# Fitting a nanobody to RaiA

A protein surface that mixes charged and oily side chains poses a chemical problem: a binder must cover the nonpolar patches while giving every charge it buries a suitable partner. Our example is a largely helical face of RaiA, a ribosome-associated translation inhibitor from the Parcubacteria group, and the binder is a nanobody (VHH). All structures and binding changes here come from computer prediction, not from laboratory measurement.

Target sequence: MNITISAKDFDLTPSIKEYVEEKLGKLERFSKNILRIGVELDVDHSAHQGLIHRIEVWAYMPGKTLQAGLKAEHMREAIDLVYPKIERQIVDHERKTRDRQRGTRV

Starting nanobody: QVQLQESGGGLVQAGGSLRLSCAASGSLFNVDASGWYRQAPGKQREFVAISSEYSITYAGSVKGRFTISRDNAKNTVYLQMNSLEPEDTAVYYCNVYKDDTVYWGQGTQVTVSA

Folding the sequences together gives this model.
């Protein structure tokens, strides 16, 4: 799986990089059509209740880009919680793609 | 708004079992994910388990010993903990992710004696 990670106001350590790659690498079990995964890690200085760590994930599919993001108190938590969010979009996209390939439903 | 309250913690000997419960004040029907984290004294809160509609993920240290589940009729998330070890001693928190917001419970203490 090709995963590219960028960081803005956040220190991307090797341990965080490995955590992202391990967690998000599992997404390929839901689709063979993922071209790459883009990840952005950031600190949001306008945070509420200490939810200052932000993650955004893009799943680049043929003809569509799926996107999910969230904020959490800690970056590892943001990584943990974005996974089910992007997973849902990938599964929903694969279902819609399968329906189109079986023919038009008018 | 979702309010969460954990229960079921306590003192247990190594090798024992506990079942944690997390009662929600709102419906769990539409949540994106529910999960458990834990925090030992002096450490950051760490991932234990997360359940979504399509998958369940466990931390490597608890895989095979812990099982997350939920009962939507009771608005309750569960963590069955088997083969407990002293390293499992922590305050356990449930969480729910709904509508771009993470809701946390207040925590329940689990203490595993040698």
């Amino acid at each position: 799986m090709n995963i590219t990670i960028s960081a803005k106001d956040f220190d991307l350590t090797p341990s965080i990089k490995e955590y992202v790659e391990e967690k998000l690498g599992k997404l390929e079990r839901f689709s063979k059509n993922i071209l790459r995964i883009g990840v952005e890690l950031d600190v949001d200085h306008s945070a509420h209740q200490g939810l200052i760590h932000r993650i955004e994930v893009w799943a680049y599919m043929p003809g569509k880009t799926l996107q999910a993001g969230l904020k959490a108190e800690h970056m590892r938590e943001a990584i943990d919680l974005v996974y089910p969010k992007i997973e849902r979009q990938i599964v929903d996209h694969e279902r819609k793609t399968r329906d189109r390939q079986r023919g038009t439903r008018v | 708004q979702v309010q969460l309250q954990e229960s079921g913690g306590g003192l247990v000997q190594a090798g024992g079992s506990l079942r944690l419960s997390c009662a929600a004040s709102g419906s769990l029907f539409n949540v994106d994910a529910s999960g458990w984290y834990r925090q030992a004294p002096g450490k950051q809160r760490e991932f234990v388990a997360i359940s979504s509609e399509y998958s369940i993920t466990y931390a490597g240290s608890v895989k095979g010993r812990f099982t997350i589940s939920r009962d939507n009729a009771k608005n309750t998330v569960y963590l069955q903990m088997n083969s407990l070890e002293p390293e499992d001693t922590a305050v356990y928190y449930c969480n729910v992710y709904k509508d771009d917001t993470v809701y946390w419970g207040q925590g329940t203490q689990v203490t595993v004696s040698a």

Residues are numbered sequentially along each chain, not by an antibody scheme. Each candidate edits the parent, meaning the best design so far, and is compared with it. Edited residues always belong to the binder; CDR1, CDR2 and CDR3 are its variable loops.

## 1. E53D

Glu53, in CDR2, only grazes the target's Arg88. Is E53D likely to make the binder stickier?

No, binding is likely unchanged, and the parent stays. Asp53 has no lasting contact with the target. Shortening an acid that contributes little here appears to cost little.

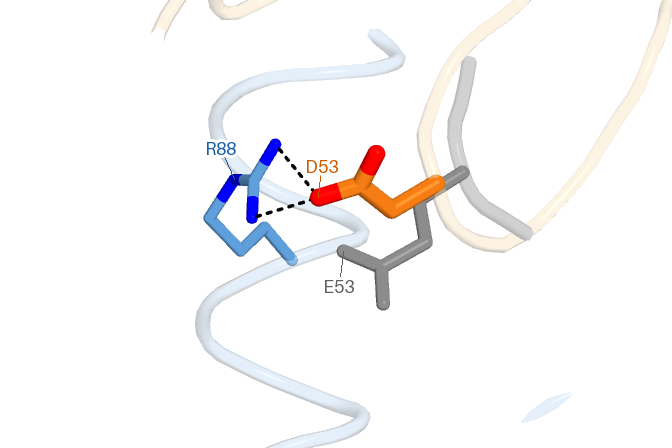
E53D beside Arg88, with the old side chain in gray, the new one in orange and target residues in blue. Only one of the repeated predictions is pictured each time, with dashes for its possible hydrogen bonds; a bond that most other predictions lack is treated as absent in the text.

## 2. Y97L

Tyr97, in CDR3, rests against the target's Leu70 and Lys85 and hydrogen-bonds to the lysine. Does the Y97L variant bind more tightly than the parent in the model?

Yes, far more tightly, and it becomes the parent. Leu97 keeps only the packing against Lys85, so contacts alone do not explain the gain. A smaller aliphatic side chain may fit along the lysine's hydrocarbon stem and let the surrounding surfaces settle together.

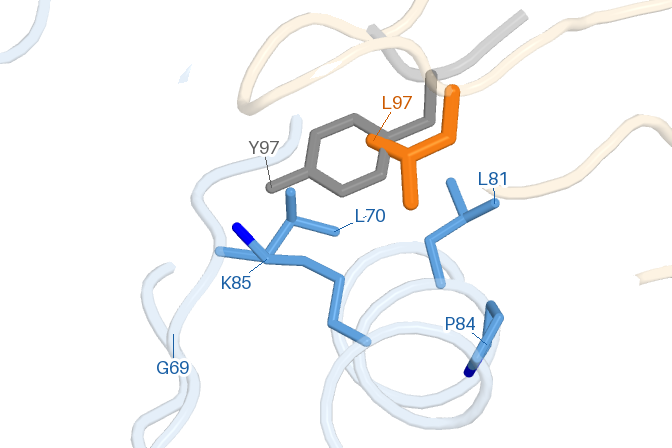
Y97L among the target's Gly69, Leu70, Leu81, Pro84 and Lys85.

## 3. L97F

Leu97 lies against the target's Lys85. Is L97F expected to enhance or reduce affinity?

It is expected to reduce it, so leucine stays. Phe97 reaches the target's Leu70, Leu81 and Lys85, but the binder's Tyr37 stops packing on Asp80, and its Ile50 leaves Asp80 and Leu81. The ring may prop the interface apart. Since both tyrosine and phenylalanine trail leucine, aromatic bulk looks a likelier problem than tyrosine's hydroxyl.

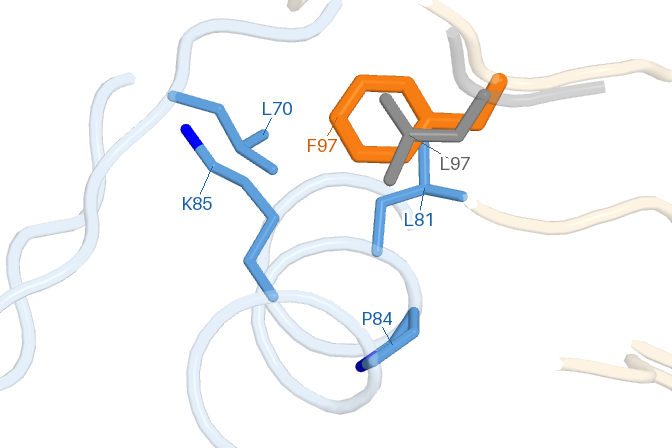
L97F with the target's Leu70, Leu81, Pro84 and Lys85.

## 4. F29S

The binder's Phe29, in CDR1, makes no persistent contact with RaiA. How does F29S affect the modelled bound state?

It is essentially unaltered, and the parent is kept. Ser29 does not engage the target either, which probably explains why so large a chemical change goes unnoticed.

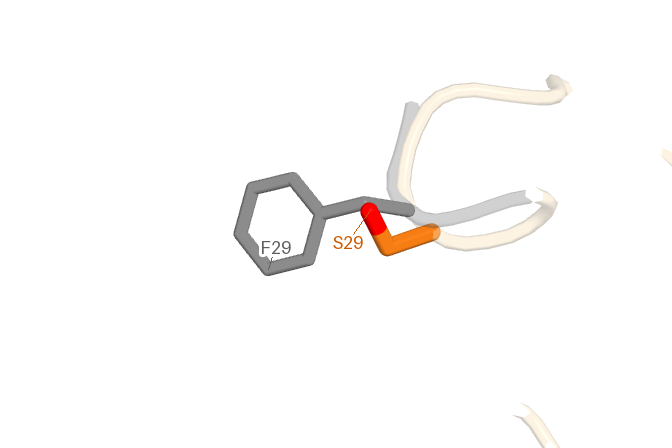
F29S, with no target residue near enough to be drawn.

## 5. D32E/S55D

Asp32, in CDR1, forms a salt bridge with the target's Arg88, while Ser55, in CDR2, hydrogen-bonds to its Glu87. Would you predict D32E/S55D to be affinity-enhancing, affinity-reducing or neutral?

The prediction is neutral, and neither edit is kept. Glu32 switches to the target's Lys85. Asp55 pairs with the target's Arg29, packs on Phe30 and hydrogen-bonds to Tyr83, but also sits near the like charge of Glu87. Attraction and repulsion may cancel, although the effects of the two edits cannot be separated.

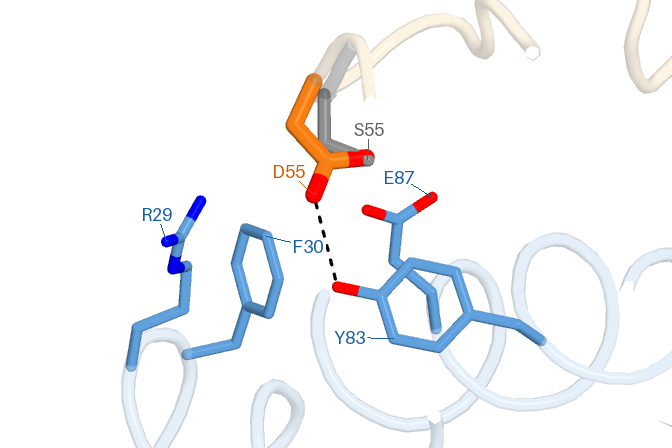
S55D amid the target's Arg29, Phe30, Tyr83 and Glu87.

## 6. Y54V

Tyr54, in CDR2, spreads across the target's Phe30, Glu87, Arg88 and Val91. Is Y54V likely to make the binder stickier?

No, likely less sticky, so tyrosine remains. Val54 touches only Glu87. Valine is nonpolar but seems too short to cover a patch that a broad ring can span.

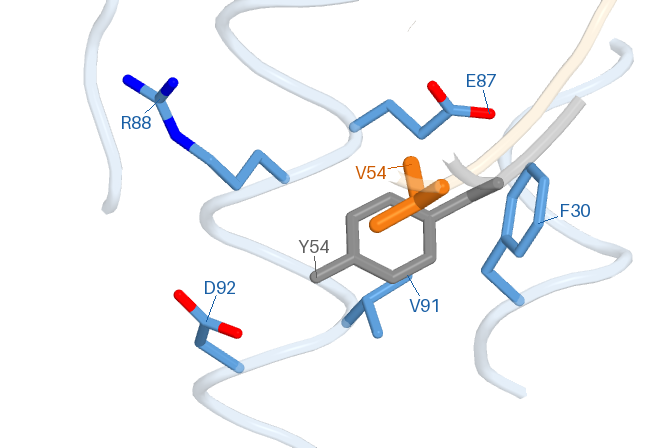
Y54V with the target's Phe30, Glu87, Arg88, Val91 and Asp92.

## 7. S52K

Ser52, in CDR2, hydrogen-bonds to the target's Glu87. Is the S52K variant predicted to bind more tightly than the parent?

No, far less tightly, and it is dropped. The model finds no reliable binding arrangement, so Lys52 has no contacts to inspect. Lysine could in principle pair with glutamate, but it is probably too long for the space serine occupies.

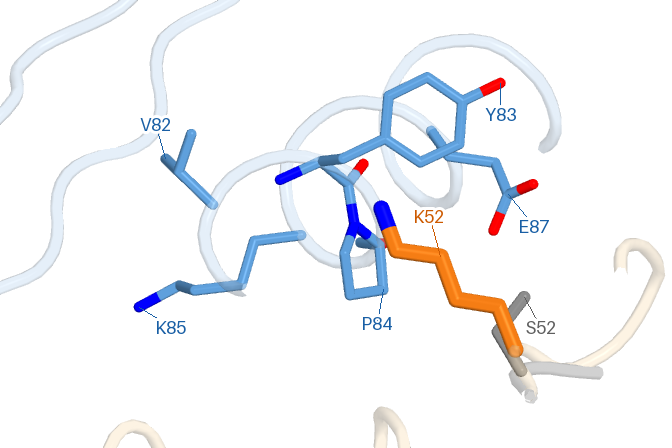
S52K laid onto the parent's pose, near the target's Tyr83, Pro84, Lys85 and Glu87.

## 8. I50K/S55Y

In CDR2, Ile50 sits against the target's Asp80 and Leu81, and Ser55 bonds to its Glu87. Is I50K/S55Y expected to raise or lower affinity?

It is expected to lower it sharply, and the parent stands. No trustworthy complex emerges. A buried charge at position 50 or a crowding ring at position 55 could be responsible, or both.

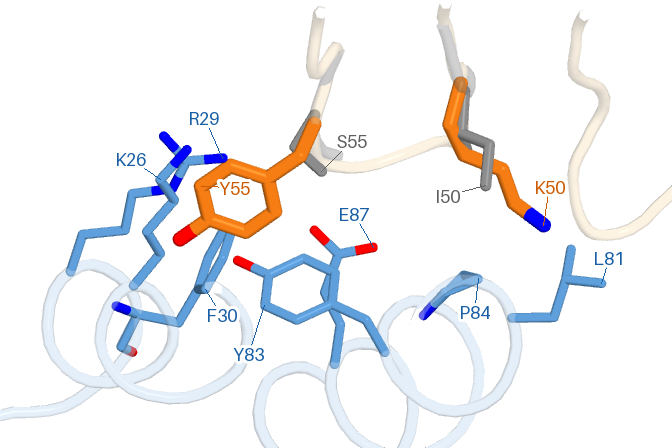
I50K/S55Y laid onto the parent's pose, with the target's Arg29, Phe30, Leu81, Pro84 and Glu87 among the residues drawn.

## 9. I50L

Ile50 contacts the target's Asp80 and Leu81. What does I50L do to the predicted bound state?

It leaves it about as stable, so isoleucine is retained. Leu50 leans on the target's Pro84 instead. An aliphatic side chain of the same size can apparently find comparable packing along this helix.

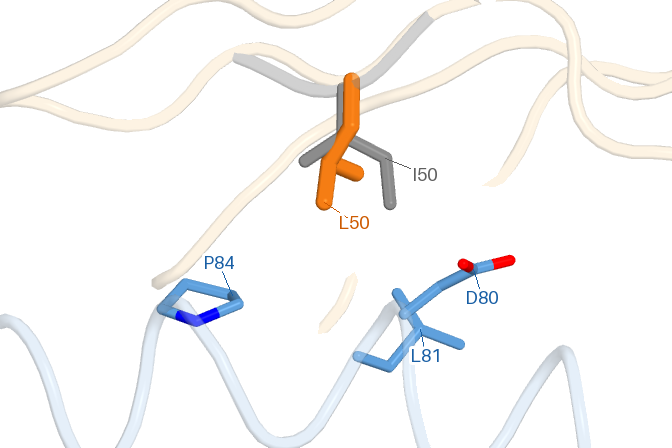
I50L beside the target's Asp80, Leu81 and Pro84.

## 10. A33Y

Ala33, in CDR1, sets its methyl group against the target's Pro84. Would you class A33Y as enhancing, reducing or neutral for predicted affinity?

It is strongly reducing and is discarded. Tyr33 touches the target's Leu81 as well as Pro84, and the binder's Tyr54 gains a hydrogen bond to Arg95. However, the binder's Ile50 loses Leu81 and its Trp104 loses Glu77. These scattered changes suggest that the ring shifts the whole nanobody out of its seat.

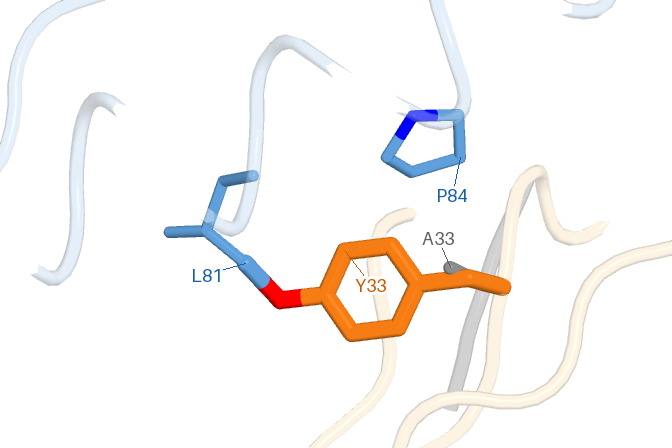
A33Y against the target's Leu81 and Pro84.

## 11. E53D

In the present parent, which carries Leu97, Glu53 forms a salt bridge with the target's Arg88. Is E53D likely to make this binder stickier?

No, it is likely unchanged, and glutamate stays. Asp53 makes the same salt bridge, so either acid appears able to reach the flexible arginine.

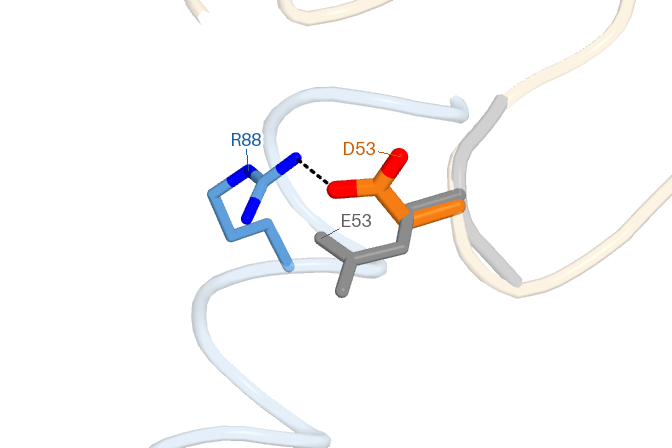
E53D in the Leu97 parent, beside the target's Arg88.

## 12. S55G/N95Y

Ser55 hydrogen-bonds to the target's Glu87, and Asn95, in CDR3, just brushes its Leu81. Does the S55G/N95Y variant bind more tightly in the model?

No, far less tightly, and neither edit survives. The binder cannot be placed with confidence. Glycine removes a bonding hydroxyl and may loosen the loop, while tyrosine may crowd Leu81; the blame cannot be divided.

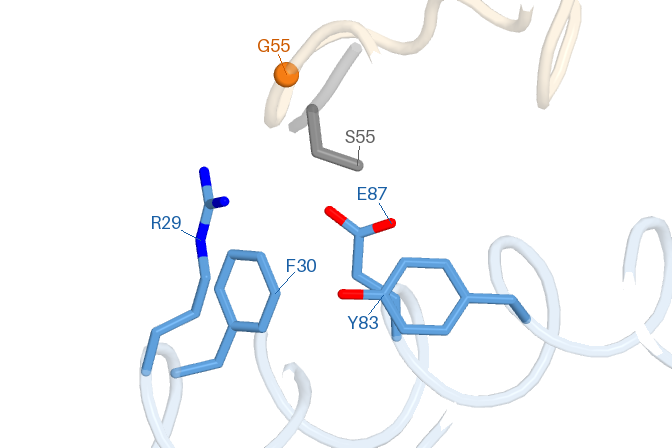
S55G near the target's Arg29, Phe30, Tyr83 and Glu87.

## 13. S55K

Ser55 offers its hydroxyl to the target's Glu87. Is S55K expected to enhance or reduce affinity?

A large reduction is expected, so serine stays. Lys55 packs on the target's Phe30 and Glu87 and hydrogen-bonds to Tyr83, but it forms no salt bridge with Glu87 and lies close to the positive Arg29. Repulsion and bulk probably both count against it. The short, negative aspartate was tolerated here, albeit alongside D32E.

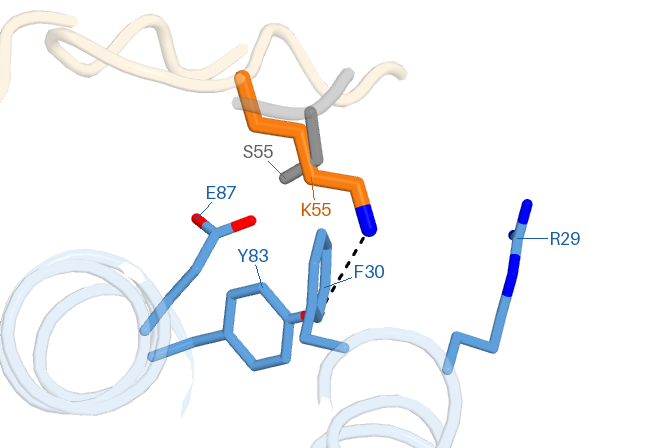
S55K among the target's Arg29, Phe30, Tyr83 and Glu87.

## 14. S52H/Y54D

Ser52 bonds to the target's Glu87, and Tyr54 covers its Phe30, Glu87, Arg88 and Val91. How does S52H/Y54D affect the modelled bound state?

It is greatly destabilised, and the parent is unchanged. No dependable pose is found. Histidine may crowd position 52, while Asp54 removes the ring and could put an acid beside Glu87. Either might be enough.

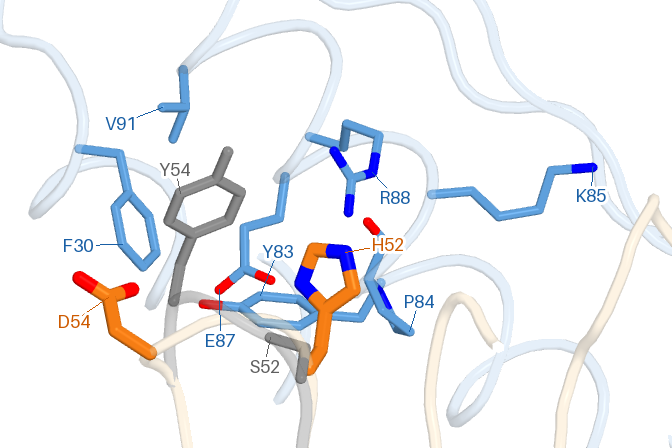
S52H/Y54D laid onto the parent's pose, with the target's Phe30, Pro84, Glu87, Arg88 and Val91 among the residues drawn.

## 15. A33T/S55T

Ala33 meets the target's Pro84, and Ser55 bonds to its Glu87. Is A33T/S55T predicted to be affinity-enhancing, affinity-reducing or neutral?

It is strongly affinity-reducing and is set aside. Both threonines keep their predecessors' contacts, yet the binder's Ser52 and Tyr54 lose hold of Glu87. Tyr54 instead packs on and hydrogen-bonds to the target's Arg95, and Leu97 picks up Leu70. Tyr54 also reached Arg95 with A33Y, hinting that bulk at position 33 displaces the binder, though S55T may contribute.

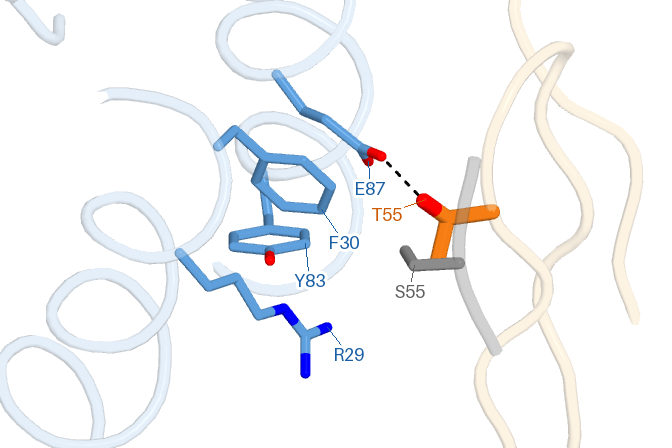
S55T beside the target's Arg29, Phe30, Tyr83 and Glu87.

## 16. T57D/V102I

Thr57, in CDR2, makes only glancing contact with the target's Lys23 and Arg29, while Val102, in CDR3, packs on its Leu81. Is T57D/V102I likely to make the binder stickier?

Yes, likely stickier, and this candidate becomes the parent. Asp57 forms salt bridges with the target's Lys23 and Lys26. Ile102 keeps Leu81 and extends to Ala72 on the adjacent strand, while the binder's Ile50 trades Asp80 for Pro84. Charge pairing and fuller nonpolar packing are both plausible causes, but neither edit is tested alone.

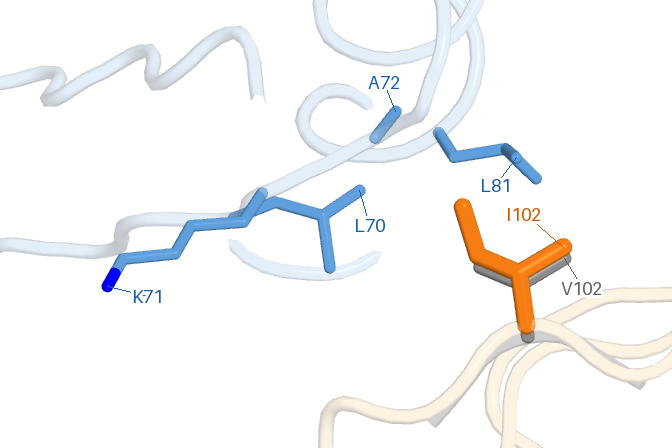
V102I with the target's Leu70, Lys71, Ala72 and Leu81.

## 17. D32N

Asp32 forms a salt bridge with the target's Arg88. Is the D32N variant predicted to bind more tightly than the parent?

No, about as tightly, so aspartate is kept. Asn32 loses the bridge and merely skims the target's Pro84 and Lys85. The charge seems dispensable, perhaps because the binder's Glu53 also pairs with Arg88 in the parent.

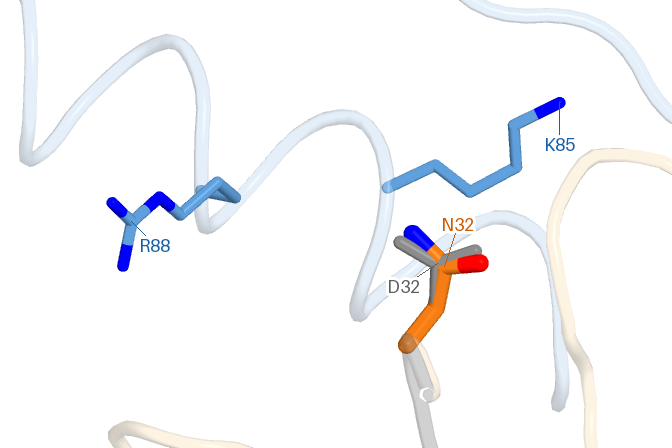
D32N near the target's Lys85 and Arg88.

## 18. S52T

Ser52 hydrogen-bonds to the target's Glu87. Is S52T expected to enhance or reduce affinity?

It is expected to do neither, and serine remains. Thr52 preserves the bond and adds packing on the target's Pro84. The position seems to have room for an extra methyl group, though not for lysine.

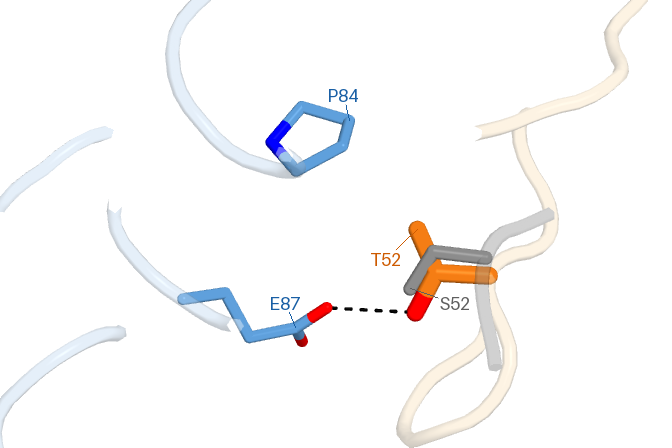
S52T beside the target's Pro84 and Glu87.

## The best design

The best design is candidate 16, carrying T57D/Y97L/V102I. Its interface is modelled with confidence, and it is predicted to bind far better than the starting nanobody.

Final sequence: QVQLQESGGGLVQAGGSLRLSCAASGSLFNVDASGWYRQAPGKQREFVAISSEYSIDYAGSVKGRFTISRDNAKNTVYLQMNSLEPEDTAVYYCNVLKDDTIYWGQGTQVTVSA

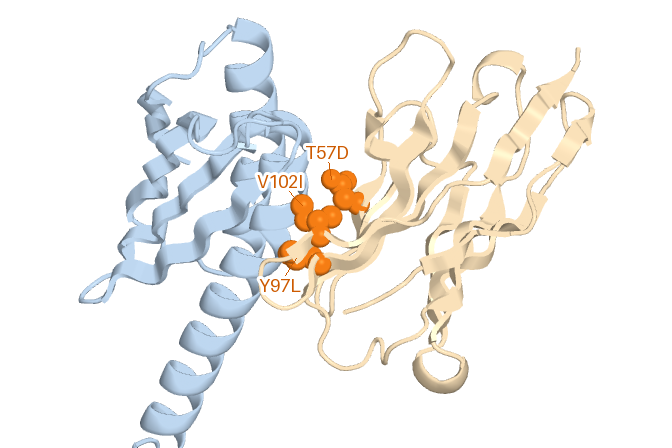
The final complex, with RaiA in pale blue, the nanobody in pale orange and the side chains that differ from the start as orange spheres.

## What RaiA wants from a binder

The predictions favor compact nonpolar side chains against the target's Leu81, Pro84 and the stem of Lys85. In the binder, that means alanine at 33, isoleucine or leucine at 50 and, most clearly, leucine at 97. A ring is favored at 54, where tyrosine covers the target's Phe30, Arg88 and Val91. The target's Glu87 suits small hydroxyl groups: serine or threonine at 52, and serine at 55.

The favored design also sets acids against the target's positive charges, with Asp57 at Lys23 and Lys26, Asp100 at Lys85, and Asp32 and Glu53 at Arg88. The benefit of Asp57 is seen only together with Ile102, and the charge at 32 appears optional. The framework residues Tyr37, Arg45, Phe47 and Trp104 meet the target's acidic Glu73, Glu77 and Asp80, but remain untested by editing.

The predictions argue against rings at binder positions 33 and 97, lysine at 52 or 55, and shrinking Tyr54. On this surface, they favor a side chain that fits over one that adds contacts by displacing its neighbours.